The starting design is an antibody Fv that sits across two helices of its target, a DUF2007 domain-containing protein from Lentimicrobium. All structures and binding outcomes described here come from computer prediction, not from experiment.

Target sequence: MKSNSENVPVRIYSGSPWHAALLKSILEDAGIPAFLKDEYIATIAPWNAAPGGYNTTDVMVAGQDFEAGRAIAETFEQNLRNDG

Starting design: VH: EVQLVESGGGLVQPGGSLRLSCAASGFSISSHLIHWVRQAPGKGLEWVAVVLDLGGITNYADSVKGRFTISADTSKNTAYLQMNSLRAEDTAVYYCSRLIWFLNRSRAYWGQGTLVTVSS VL: DIQMTQSPSSLSASVGDRVTITCRASQDIGNNLAWYQQKPGKAPKLLIYSATISESGVPSRFSGSRSGTDFTLTISSLQPEDFATYYCQQISFSKPQFTFGQGTKVEIK

Numbering is sequential along each chain. H: marks the heavy chain, L: the light chain, and target residues have no prefix.

Along the first helix, H:Ile57 and L:Pro96 rest against Trp18, H:Leu33 and H:Leu52 cover Leu22, and H:Arg98 forms a salt bridge with Asp29. H:Phe102 spans both helices, touching Ile26 on the first and Ile72, Thr75 and Phe76 on the second. Each variant is built on the incumbent, the best design so far, and compared with it.

Problem: What does H:G55A do in CDR-H2?

Solution: The variant ranks about the same, so the incumbent stays. The glycine only grazes Ala21, and alanine adds equally faint contact with Pro17 and Trp18. A methyl group seems to fit here without burying much surface.

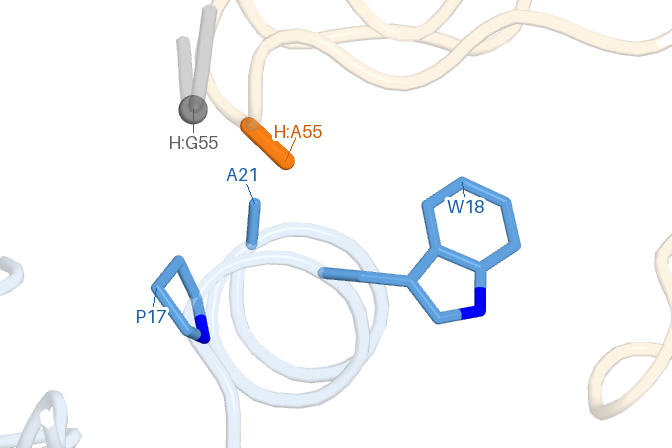
H:G55A near Pro17, Trp18 and Ala21, with the old side chain gray, the new one orange and target residues blue. Each close-up shows one of several predicted models, with close polar atoms joined by dashes; a bond that most other predictions lack is treated as absent in the text.

Problem: How does CDR-H3 respond to H:I100A+H:R105G?

Solution: The variant ranks worse and is dropped. In the incumbent, H:Ile100 brushes Asp29 and H:Arg105 hydrogen-bonds to its backbone. The variant's placement is too uncertain to read new contacts from. Trimming both side chains may leave the loop less supported, but their effects cannot be separated.

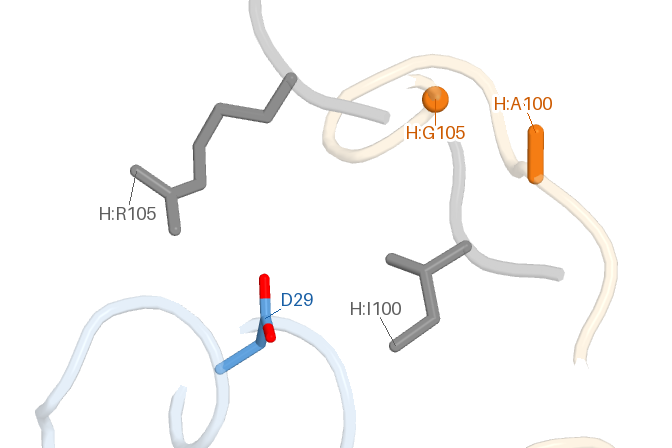
H:I100A+H:R105G near Asp29, with the variant laid onto the earlier design's pose.

Problem: What follows from L:F93Q in CDR-L3?

Solution: Predicted affinity is essentially unchanged, and the mutation is not kept. Glutamine retains the contact with Leu22 and the backbone hydrogen bond to His19 but gives up the ring's packing on Ile26 and Phe76. It adds a hydrogen bond to Asn79 and backbone bonds to Trp18 and Asp83, so polar gains plausibly offset hydrophobic losses.

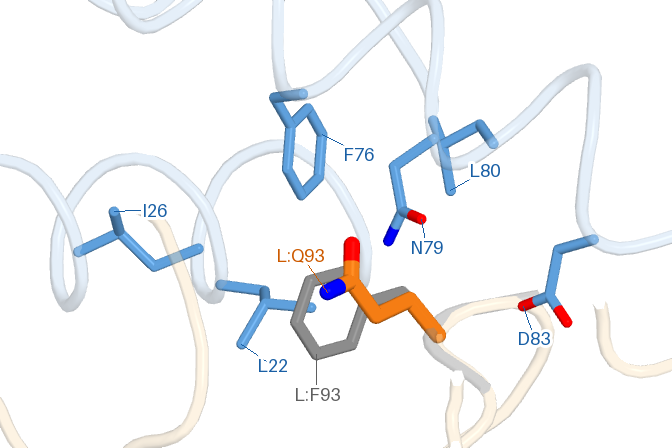
L:F93Q among Leu22, Ile26, Phe76, Asn79 and Asp83.

Problem: What about H:L54V+L:F93Y, in CDR-H2 and CDR-L3?

Solution: This is a predicted gain, and the variant becomes the incumbent. The shorter H:Val54 keeps Lys24 and Leu36 but releases Ala21. L:Tyr93 keeps Leu22 and His19, leaves Ile26 and Phe76, and adds a backbone hydrogen bond to Trp18. Tyrosine may suit a site bordered by both greasy and polar residues, though neither mutation is tested alone.

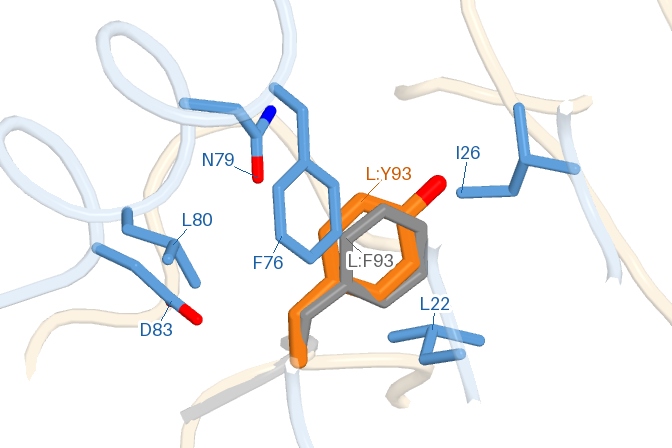
L:F93Y with Leu22, Ile26, Phe76, Asn79 and Asp83.

Problem: Does H:W101H matter in CDR-H3?

Solution: The ranking hardly moves, and tryptophan stays. Neither ring makes lasting contact with the target, which probably explains the tolerance. A large aromatic in a binding loop need not be part of the interface.

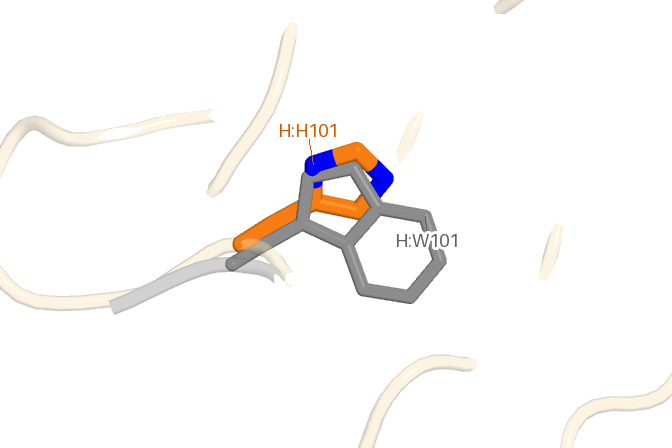
H:W101H, with no target residue close enough to draw.

Problem: How does H:F102L+L:I29P fare, in CDR-H3 and CDR-L1?

Solution: It is predicted to bind far more weakly and is discarded. H:Leu102 still reaches Ile26 and Phe76 but trades Thr75 for Asn79, while L:Pro29, like the isoleucine, only skims Asp83. Elsewhere, L:Tyr93 loses its bond to His19 and L:Phe98 leaves Trp18. Losing a broad ring between the helices could be responsible, as could a proline distorting CDR-L1.

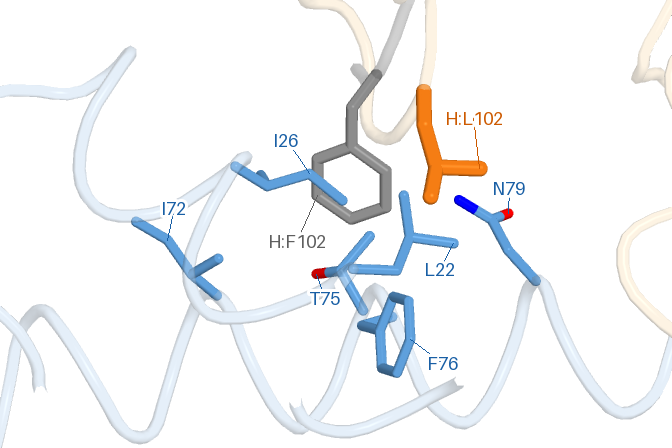
H:F102L beside Ile26, Thr75, Phe76 and Asn79.

Problem: What is the effect of L:N32D+L:K95R, in CDR-L1 and CDR-L3?

Solution: Predicted affinity is lower, so both are left behind. L:Asn32 hydrogen-bonds to Asn79, whereas aspartate loses that bond and puts a negative charge near Asp83. Lysine and arginine at L:95 both merely graze Trp18. Repulsion is the likelier cause, although the pairing leaves it unproven.

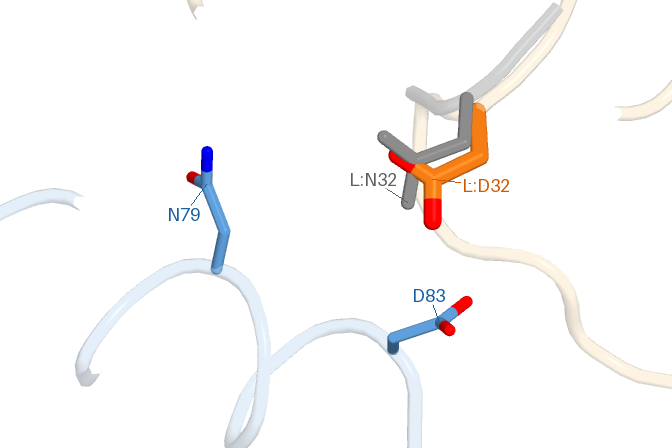
L:N32D beside Asn79 and Asp83.

Problem: Where does H:S31G+L:S92Y rank, with changes in CDR-H1 and CDR-L3?

Solution: It is level with the incumbent, which stays. H:Gly31 keeps the backbone hydrogen bond to Ser25 but loses serine's bond to Glu28. L:Ser92 has no stable contact, while tyrosine lies against Leu80 and Asn82 and hydrogen-bonds to the Leu80 backbone. The two changes may cancel, or both may matter little.

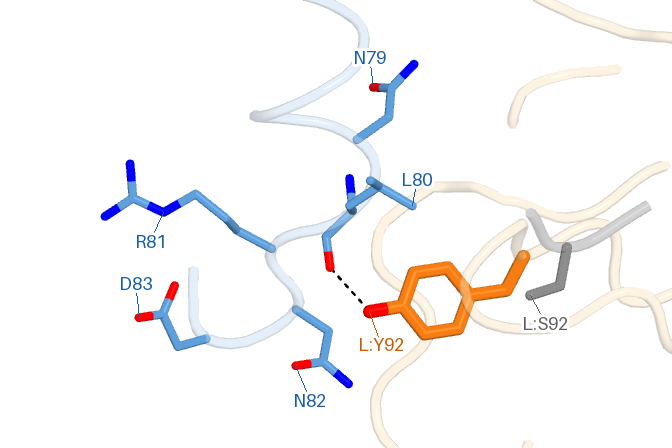
L:S92Y near Leu80, Asn82 and their neighbours.

Problem: What does L:N32R do on its own in CDR-L1?

Solution: The result is a large predicted loss, and asparagine stays. Arginine exchanges the hydrogen bond to Asn79 for a salt bridge with Asp83. Meanwhile L:Tyr93 loses His19, L:Phe98 loses Trp18 and H:Val54 loses Lys24. In this background, accommodating the long side chain may cost more along the first helix than the charge pair returns.

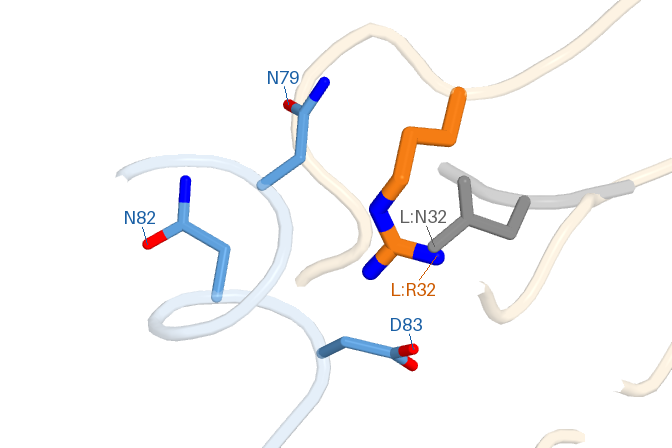
L:N32R with Asn79, Asn82 and Asp83.

Problem: What comes of L:S94T in CDR-L3?

Solution: There is no appreciable predicted change, and the incumbent stands. Serine lightly touches Trp18, His19 and Asp83, and threonine just as lightly touches Trp18 and His19. The extra methyl apparently finds nothing to fill.

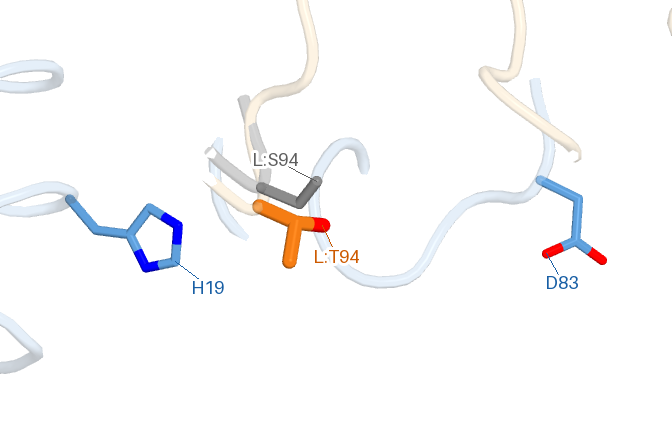
L:S94T near His19 and Asp83.

Problem: How does CDR-H1 take H:S31P?

Solution: The variant ties with the incumbent and is set aside. Like glycine, proline keeps the backbone bond to Ser25 and gives up the bond to Glu28, while neighbouring H:His32 gains a hydrogen bond to Ser25. The serine hydroxyl therefore looks dispensable.

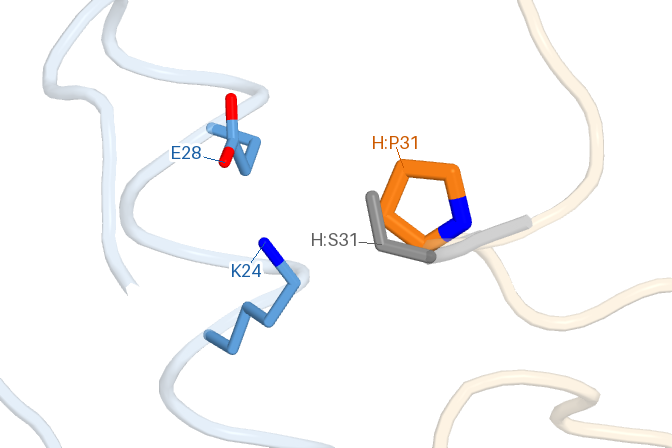
H:S31P near Lys24 and Glu28.

Problem: What happens with H:I57Y in CDR-H2?

Solution: It is inferior by the score, so isoleucine stays. Both side chains lie against Trp18, but with tyrosine, L:Phe98 loses that same tryptophan and H:Val54 loses Lys24. The larger ring may displace its neighbours while preserving its own contact.

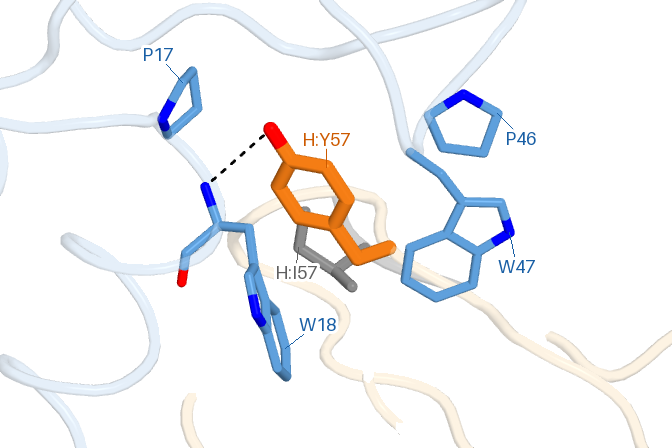
H:I57Y beside Pro17, Trp18, Pro46 and Trp47.

Problem: And L:P96V in CDR-L3?

Solution: The variant ranks far worse and is not carried forward. Valine meets Trp18 just as proline does, yet L:Tyr93 loses its bond to His19 and L:Phe98 comes off Trp18. Proline restricts the backbone, so it probably holds the loop in a shape that valine cannot maintain.

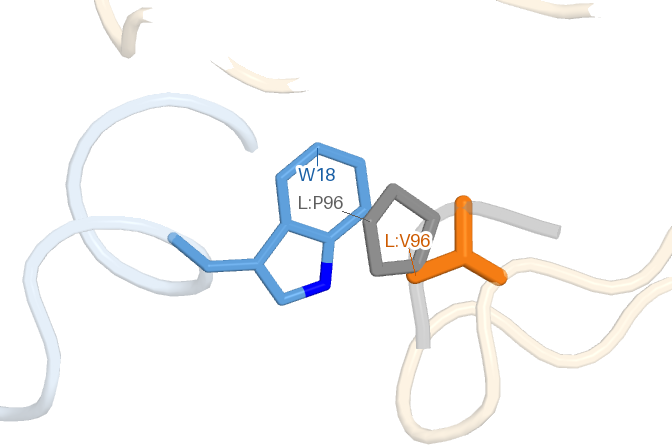
L:P96V against Trp18.

Problem: How does H:F102Y+L:Q97T compare, in CDR-H3 and CDR-L3?

Solution: It is predicted to bind more weakly, and the incumbent remains. H:Tyr102 holds Ile26 but loses Thr75 and Phe76, while neither residue at L:97 engages the target. A hydroxyl may fit poorly in the largely nonpolar patch between the helices, though an indirect effect of the threonine cannot be excluded.

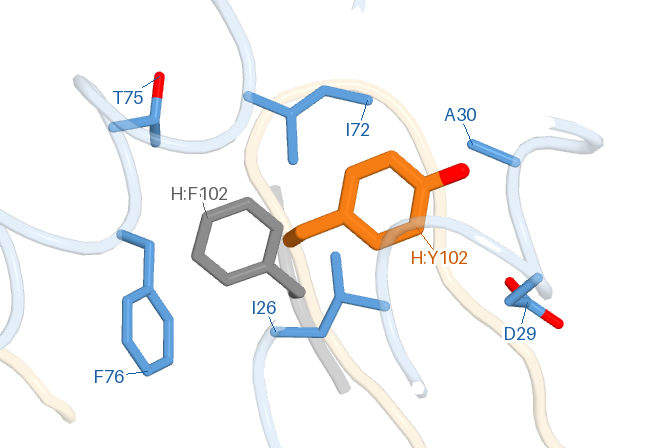
H:F102Y among Ile26, Ile72, Thr75 and Phe76.

Problem: What does H:S31V do in CDR-H1?

Solution: Predicted affinity is higher, and this variant becomes the incumbent. Valine keeps the backbone bond to Ser25 and replaces the hydrogen bond to Glu28 with packing against Lys24. Glycine and proline also drop that bond but do not gain this packing, which suggests it is the source of the benefit. Lysine is charged at its tip, but its carbon chain offers hydrophobic surface.

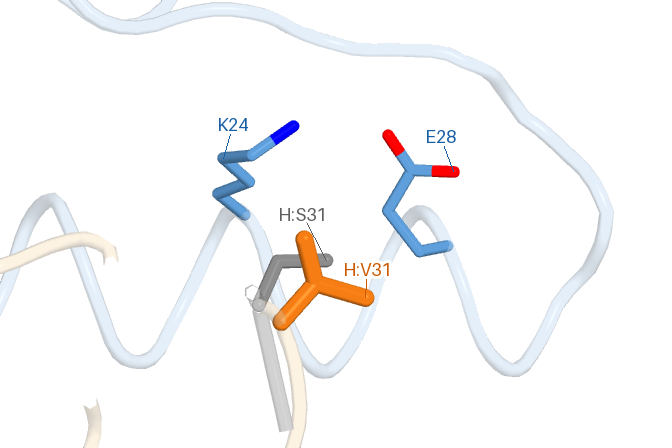
H:S31V next to Lys24 and Glu28.

Problem: What results from H:R105F+L:N32R, in CDR-H3 and CDR-L1?

Solution: The pair is superior by the score and takes over as incumbent. H:Arg105 touches Ala30 and holds Asp29 through a salt bridge and a bond to its backbone. Phenylalanine instead lies across Ile26, Asp29 and Ala30, and H:His32 picks up a hydrogen bond to Asp29. L:Arg32 trades its hydrogen bond to Asn79 for packing there and a salt bridge with Asp83.

L:N32R alone gave a large predicted loss, so context seems to matter. The new ring may settle the Fv in a position that suits the arginine, but H:Val31 is now present too, and H:R105F is never tested alone.

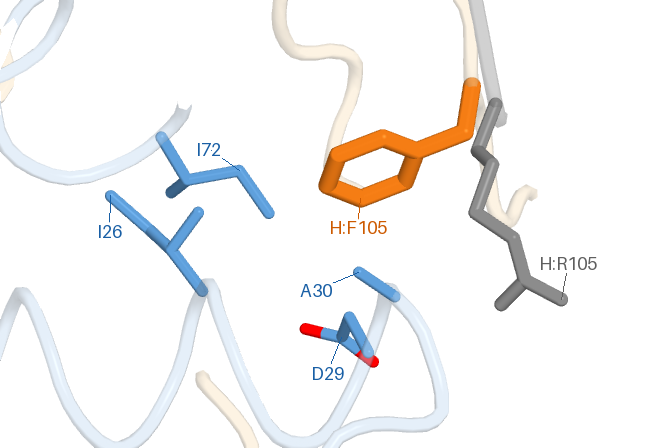
H:R105F with Ile26, Asp29, Ala30 and Ile72, the old binder laid onto the new pose.

Problem: What is the outcome of H:N104G+L:S54L, in CDR-H3 and CDR-L2?

Solution: Predicted affinity is much lower, and the incumbent is retained. Neither position holds the target before or after, so the contacts do not explain the result. Glycine might loosen CDR-H3, but that is conjecture.

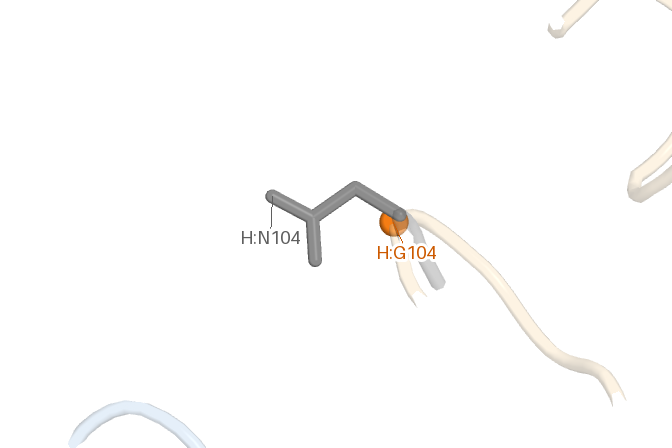
H:N104G, the old binder laid onto the new pose, with no target residue near enough to draw.

The best design overall carries H:S31V+H:L54V+H:R105F+L:N32R+L:F93Y. It ranks far better than the start, and its interface is predicted with confidence.

Final design: VH: EVQLVESGGGLVQPGGSLRLSCAASGFSISVHLIHWVRQAPGKGLEWVAVVLDVGGITNYADSVKGRFTISADTSKNTAYLQMNSLRAEDTAVYYCSRLIWFLNFSRAYWGQGTLVTVSS VL: DIQMTQSPSSLSASVGDRVTITCRASQDIGNRLAWYQQKPGKAPKLLIYSATISESGVPSRFSGSRSGTDFTLTISSLQPEDFATYYCQQISYSKPQFTFGQGTKVEIK

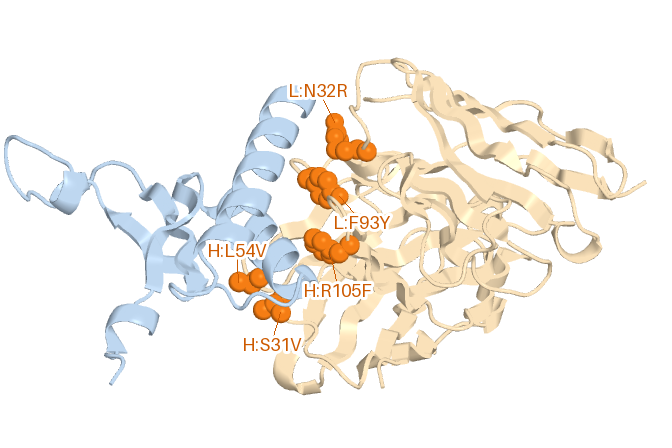
The final complex, with the target pale blue, the binder pale orange and side chains that differ from the start as orange spheres.

The predictions favor a hydrophobic centre between the target's helices. H:Phe102 covers Ile26, Ile72, Thr75 and Phe76, flanked by H:Leu103 and a second aromatic ring at H:105. Along the first helix they favor compact aliphatic side chains: H:Val31 and H:Val54 against Lys24, H:Leu52 over Ala21 and Leu22, and H:Ile57 at Trp18. CDR-L3 appears to need L:Pro96 for its shape and accepts L:Tyr93, which ends up against Asn79.

The target's acidic residues take positive or hydrogen-bonding partners. Asp29 is held by H:Arg98, H:Arg107 and H:His32, and Asp83 by L:Ser92, L:Ser94 and L:Arg32, although that last arginine is favored only alongside H:Phe105 and H:Val31.

The predictions argue against tyrosine at H:57 and against replacing L:Pro96. With less certainty, because these changes come in pairs, they also disfavor a negative charge near Asp83, leucine or tyrosine in place of H:Phe102, and trimming CDR-H3 residues to glycine or alanine.